Q: The target is the archaeal large ribosomal subunit protein eL30: MDMDRALKIAMRTGKVLLGAKEAIKSIKRGQAKVVVVASNCPSWIKEKLEGVKVIEYDGLNTELGPACGKPFAVSVLTIVDPGESGLVKGKEG

The starting minibinder is: MDEEEYEEIKKIIAKITYYYNKRRLEKLKGKISEEDLELGLKVSKSEGEEYKDEKISVKDMIKQLEELKKNFKDDPEYLKLLEDALKQLKQ

A model of the two together, with the target as the first chain:
Amino acid sequence: MDMDRALKIAMRTGKVLLGAKEAIKSIKRGQAKVVVVASNCPSWIKEKLEGVKVIEYDGLNTELGPACGKPFAVSVLTIVDPGESGLVKGKEG
Amino acid sequence: MDEEEYEEIKKIIAKITYYYNKRRLEKLKGKISEEDLELGLKVSKSEGEEYKDEKISVKDMIKQLEELKKNFKDDPEYLKLLEDALKQLKQ
């Protein structure tokens, strides 16, 4: 499975939140299913993402943004609803 | 190091991180939608705001300041702020 394609499908068919602030809020609200972090995400931000499954994207924040179809850098994004992407494998729907 | 100095250095890191990201995003102005520009600025600012609320070790602050210095060789105002903060942390 191509991670970039899966992220674009999640953006289109599911619910994805962008940014560290939104990720932390969604974890506290129990909405986050999976959080994806860029390889250069600072450790103190990653430490705030406890209590949820975290996947490290094999690329920088300048690559993760475009991977999900946005022209700006993204260090952290949150999958609330994977839609048709398959990103929350074994637990779709 | 007193609590006020620690908090001030955190604010410097947050401000400069936001400025660095904002500068990169502004190079895309006119090449992307206004909606994407606004969202990108919001995402960049939110990462800076998380620095303010986080208890970051002195070691991690030094590491981040050293990384930021590499990106501001051509900006003496911010470079001086970074160097002053490093001096305070390393004394």

A: Every structure and binding outcome here is computed rather than measured.

Q: After the L39E replacement, does predicted binding go down?

A: No, it stays about level. Leu39, in the binder's second helix, rests against the target's Phe72. The glutamate variant cannot be placed reliably on the target, so contacts do not explain the tie. The starting design stays.

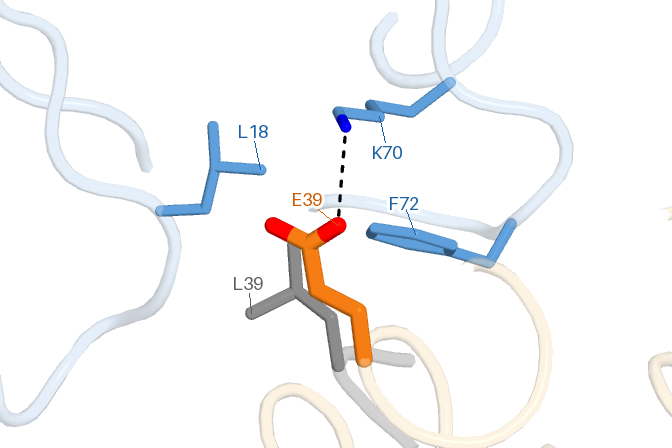
L39E near the target's Leu18, Lys70 and Phe72, with the old side chain gray, the new one orange and target residues blue. Only one of the repeated predictions is pictured each time, with dashes for its possible hydrogen bonds; the text follows the consensus of the predictions, so the two can differ.

Q: Are D36E and E47K together harmful or helpful?

A: Harmful, the predictions suggest, and neither is kept. In the second helix, Asp36 forms a salt bridge with the target's Lys70 and touches Pro71, while Glu47 hydrogen-bonds to the target's Ser75. The variant's placement is uncertain. Lengthening one acid or reversing the other's charge could disturb these contacts, but the effects cannot be separated.

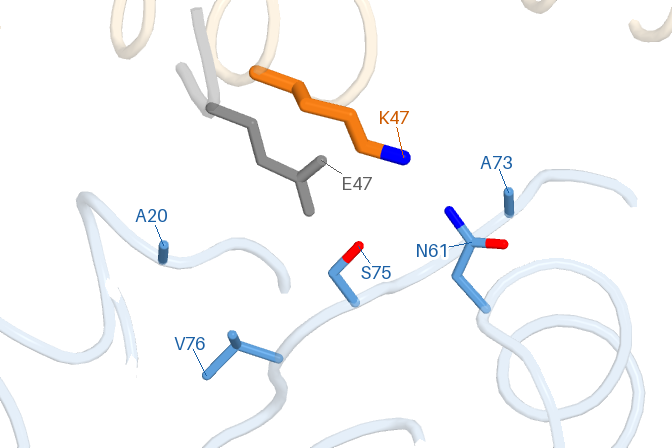
E47K with the target's Ala20, Asn61, Ala73, Ser75 and Val76.

Q: Is S46E an upgrade over the best design so far?

A: Yes, it's a predicted upgrade, and it carries forward. Ser46, in the second helix, lies against the target's Lys21, as does the new glutamate, while binder Glu47 loses its hydrogen bond to the target's Ser75 backbone. An acid beside a lysine may be favorable, though no salt bridge appears and the contacts leave the gain largely unexplained.

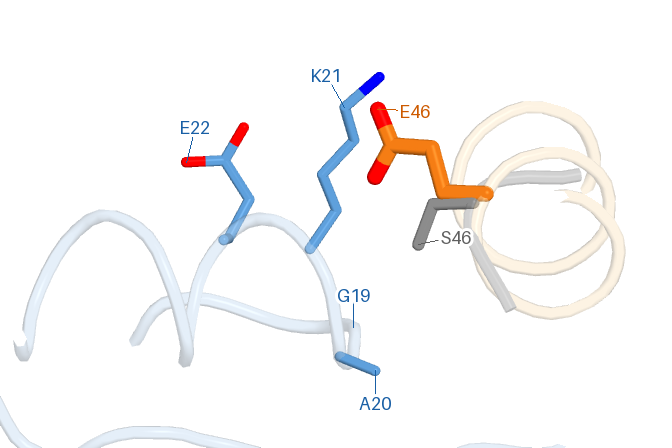
S46E beside the target's Gly19, Ala20, Lys21 and Glu22.

Q: Is it true that E38K would leave binding unaffected?

A: Yes, essentially unaffected in the predictions. Position 38 is also in the second helix, but neither side chain makes lasting contact with the target, which probably explains why reversing the charge matters so little. Glu38 stays.

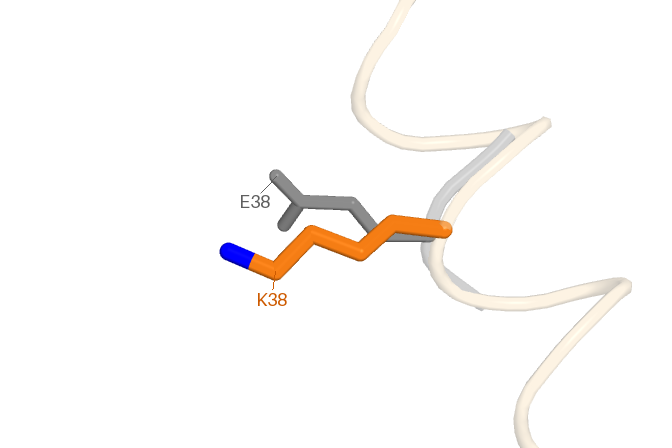
E38K, with no target residue close enough to be drawn.

Q: Does Y51S hurt binding?

A: Yes, it is predicted to hurt. Tyr51, in the second helix, lies against the target's Trp44, and the serine variant has no dependable bound arrangement. Serine keeps a hydroxyl but gives up the ring, so the likely cost is a broad surface for covering the target. Tyr51 stays.

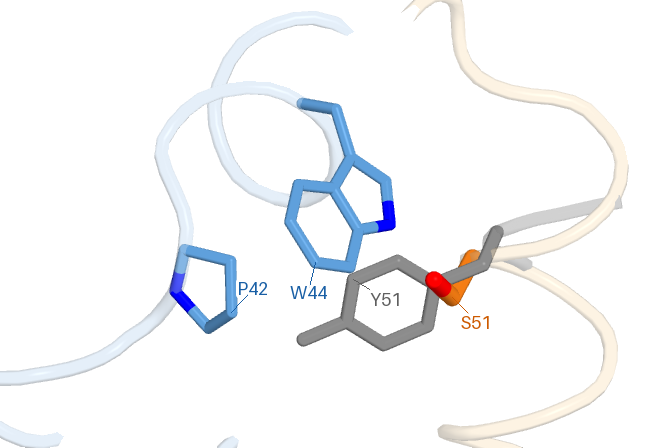
Y51S near the target's Pro42 and Trp44.

Q: After D36E and E46A, does binding go down?

A: Yes, it goes down in the predictions, and both are dropped. Binder Asp36 meets the target's Lys70 and Pro71, and binder Glu46 meets Lys21. Where the variant sits is unclear. D36E has now appeared in two losing pairs, but never alone, and the alanine also removes an acid that helped earlier.

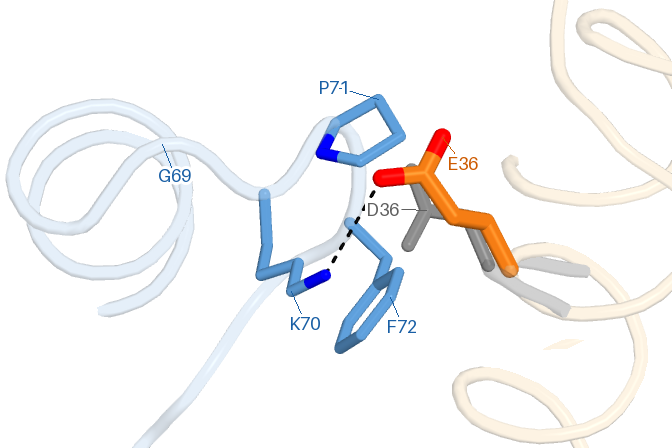
D36E with the target's Gly69, Lys70, Pro71 and Phe72.

Q: Is L28F with E47D harmful or helpful?

A: Harmful, by prediction, so neither stays. Leu28, in the binder's first helix, only grazes the target's Pro71. Binder Glu47 touches the target's Ile45 and hydrogen-bonds to Ser75. The variant yields no trustworthy placement. Aspartate may be too short for those contacts, or phenylalanine too bulky for its spot.

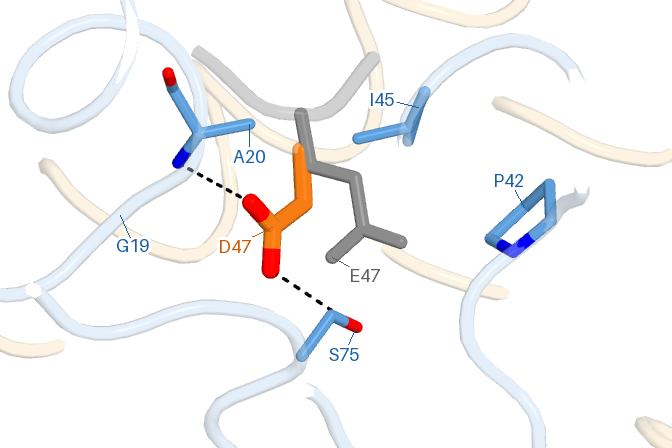
E47D among the target's Gly19, Ala20, Pro42, Ile45 and Ser75.

Q: Is E47I with S57T an upgrade over the best design so far?

A: Yes, it's a large predicted upgrade, and both carry forward. Binder position 47 gives up its Ile45 contact and Ser75 hydrogen bond, and the isoleucine nestles against the target's Ala73, Val74 and Ser75. In a binder loop, Ser57 has no regular partner, while Thr57 just brushes the target's Ser43.

The whole binder shifts. Its Tyr51 moves from the target's Trp44 to Pro42, and its Val43 leaves Leu18. Its Glu50 loses a salt bridge with Lys48 but gains contact with Pro42 and a backbone hydrogen bond to Trp44. A nonpolar side chain plausibly suits the alanine and valine patch better than an acid, which is costly to bury, but neither replacement appears alone to confirm this.

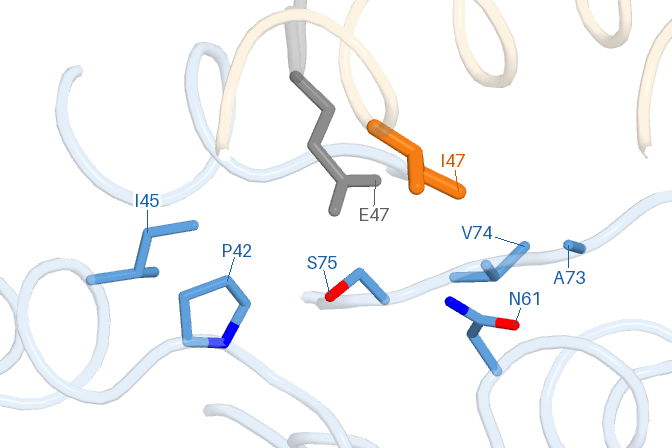
E47I among the target's Pro42, Ile45, Asn61, Ala73, Val74 and Ser75.

Q: Is it true that K42R and L86I would leave binding unaffected?

A: No, predicted binding drops sharply, and both are discarded. Neither Lys42, in the binder's second helix, nor Leu86, in its fourth, steadily touches the target, and the variant cannot be positioned with confidence. Contacts do not explain the loss. An effect on the binder's own fold is one possibility.

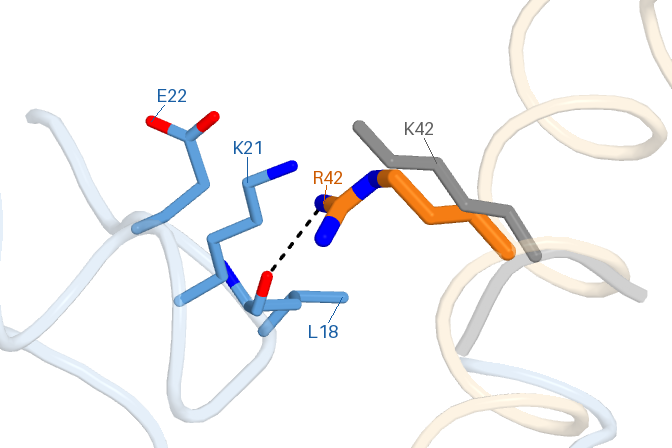
K42R near the target's Leu18, Lys21 and Glu22.

Q: Does L39E hurt binding when made on the best design so far?

A: Yes, here it is predicted to hurt. Like binder Leu39, the glutamate touches the target's Phe72, and it adds a salt bridge with Lys70. That apparently does not repay putting a charge against an aromatic ring. The earlier tie suggests that the cost depends on the rest of the interface. Leu39 stays.

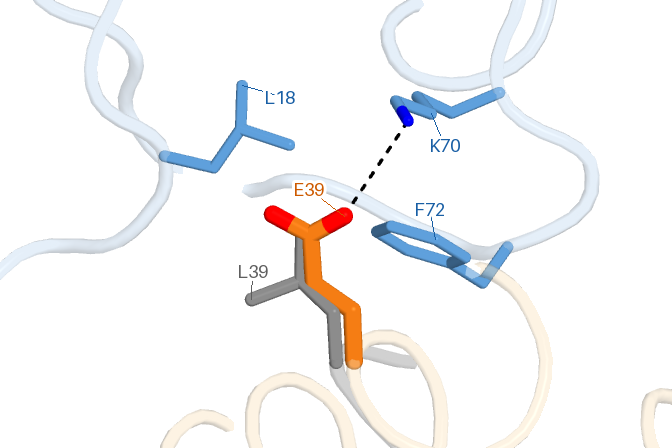
L39E with the target's Leu18, Lys70 and Phe72.

Q: After V43K, does binding go down?

A: No, predicted binding goes up instead, and Lys43 carries forward. Val43, in the binder's second helix, touches the target's Phe72. Lysine keeps that contact, lies against Leu18, hydrogen-bonds to the Leu18 backbone and forms a salt bridge with Glu22. Its long carbon chain seems to serve the nonpolar surface while its charged tip reaches polar partners.

Meanwhile, binder Glu50 trades contact with the target's Pro42 for Trp44, and binder Glu46 comes close to the target's Glu22, a potentially repulsive pairing.

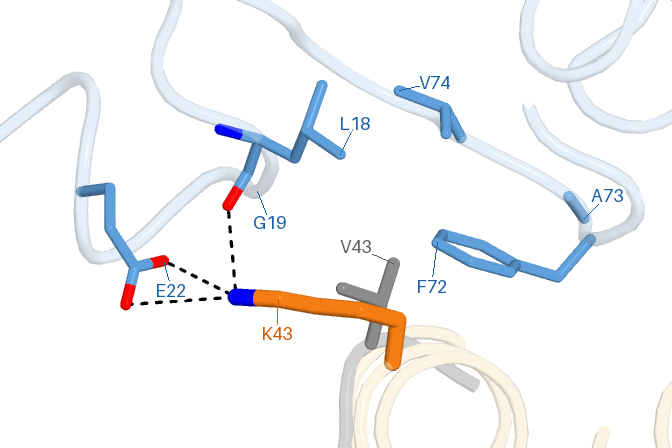
V43K among the target's Leu18, Gly19, Glu22, Phe72, Ala73 and Val74.

Q: Are R24H and E46Q together harmful or helpful?

A: Harmful, the predictions indicate, and neither is kept. Arg24, in the binder's first helix, touches the target's Thr62, a contact histidine does not maintain. Glutamine at binder position 46 removes the like-charge pairing with the target's Glu22 and only skims Lys21. Any relief may be outweighed by the lost arginine contact, or the acid may still be useful there.

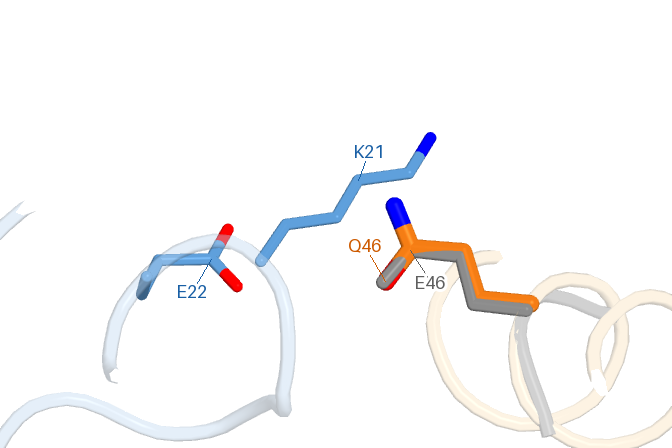
E46Q beside the target's Lys21 and Glu22.

Q: Is L39E with E50D an upgrade over the best design so far?

A: No, it's a large predicted downgrade, and both are dropped. Binder Leu39 covers the target's Phe72. Glu50, in the second helix, lies against the target's Trp44 and Ile45 and makes a backbone hydrogen bond to Trp44. No reliable arrangement emerges for the variant. A shorter acid might fit poorly, but L39E has already lost alone, so the share due to E50D is unknown.

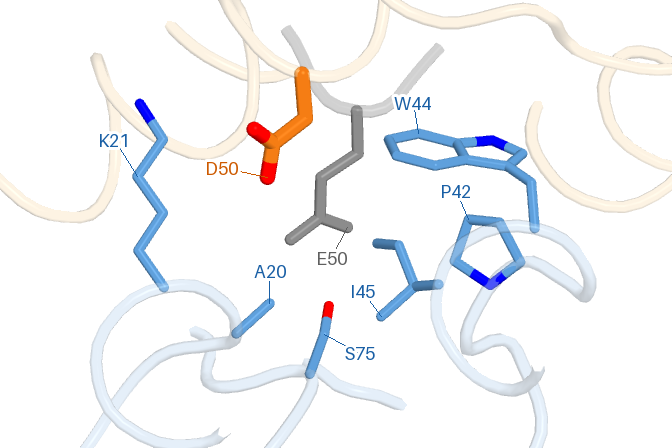
E50D with the target's Ala20, Lys21, Pro42, Trp44, Ile45 and Ser75.

Q: Is it true that Y51Q would leave binding unaffected?

A: No, predicted binding drops steeply, so Tyr51 stays. The binder's tyrosine now rests on the target's Pro42 and hydrogen-bonds to the Asn40 backbone, whereas glutamine lies against Trp44. Binder Glu54 gains contact with the target's Trp44 and a salt bridge with Lys48, and binder Glu67 hydrogen-bonds to Asn40. However, binder Lys43 loses the target's Glu22 and Phe72. Together with the serine result, this suggests that a polar group cannot substitute for the ring.

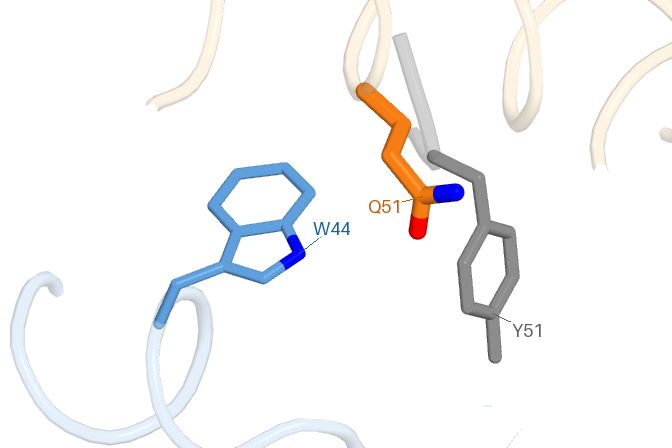
Y51Q by the target's Trp44, with the old binder laid onto the new pose.

Q: Does K63W hurt binding?

A: Yes, it is predicted to hurt badly. Lys63, in the binder's third helix, hydrogen-bonds to the backbone of the target's Ser39 and touches Asn40. Tryptophan finds no lasting partner, and binder Lys43 also loses its salt bridge with the target's Glu22. This polar loop seems to suit a slender, flexible hydrogen-bond donor better than a bulky ring. Lys63 stays.

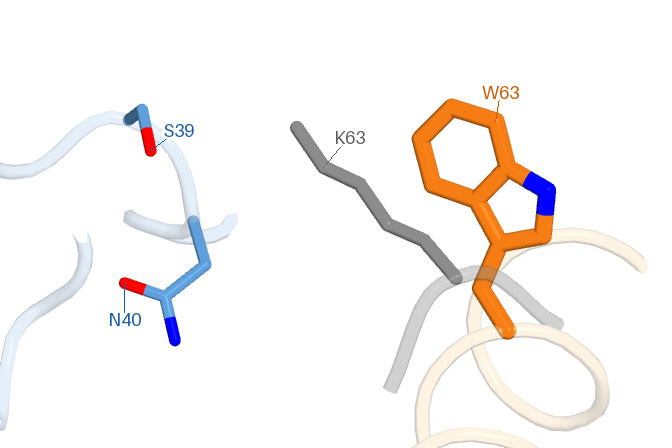
K63W beside the target's Ser39 and Asn40.

Q: After L39E and Y51Q together, does binding go down?

A: Yes, it goes far down in the predictions, and neither is kept. Binder Glu39 retains leucine's contact with the target's Phe72 and adds a salt bridge with Lys70. Binder Gln51 gives up tyrosine's hold on the target's Asn40 and Pro42 to touch and hydrogen-bond to Trp44. As with Y51Q alone, binder Glu54 and Glu67 gain contacts while Lys43 loses the target's Glu22 and Phe72. The new polar bonds evidently do not rescue replacements that each lose separately.

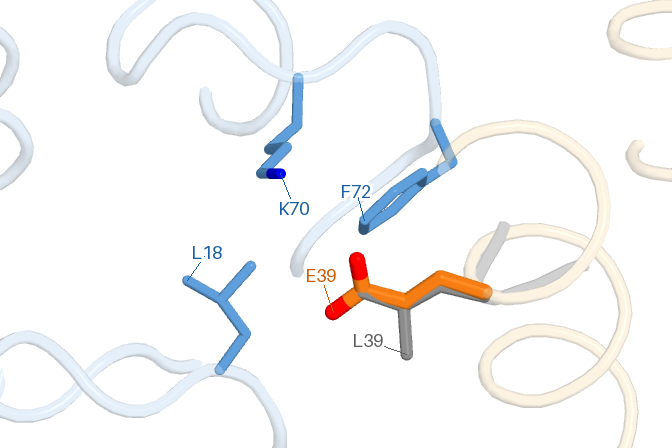
L39E near the target's Leu18, Lys70 and Phe72.

Q: Which design is best overall?

A: The one carrying V43K, S46E, E47I and S57T. It has a confidently modelled interface and is predicted to bind far better than the start.

Its sequence is: MDEEEYEEIKKIIAKITYYYNKRRLEKLKGKISEEDLELGLKKSKEIGEEYKDEKITVKDMIKQLEELKKNFKDDPEYLKLLEDALKQLKQ

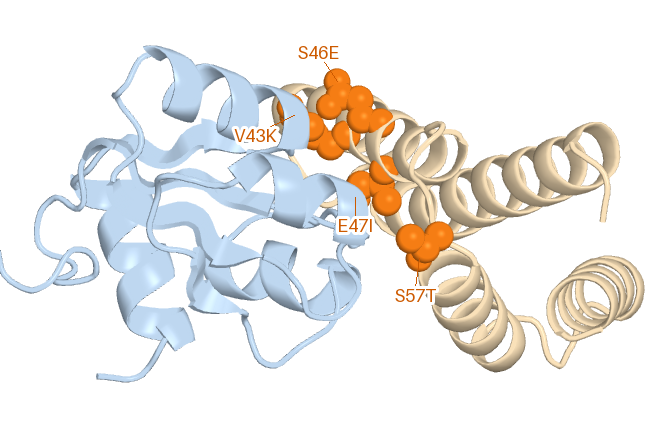
The whole final complex, with the target pale blue, the binder pale orange and side chains that differ from the start as orange spheres.

Q: What does this target want from a binder?

A: The predictions favor a second helix that covers nonpolar patches and reaches the polar groups around them. That means the binder's Leu39 on the target's Phe72, a long, positive Lys43 reaching Leu18 and Glu22, and an aromatic Tyr51 at Pro42 and Asn40. Nonpolar Ile47 on Ala73 and Val74 also appears favored, though its gain is shared with Thr57. From the third helix, a flexible Lys63 suits the target's Ser39 backbone.

Glutamate beats serine at binder position 46, although it ends up near the target's Glu22. The binder's Arg24 at Thr62, Asp36 at Lys70 and Glu50 at Trp44 look worth keeping, but they change only in pairs, so that evidence is weaker.

The predictions argue against an acid at binder position 39, serine or glutamine at 51, and tryptophan at 63. They also warn against assuming that an extra salt bridge improves a design, or that conservative replacements without target contacts are harmless.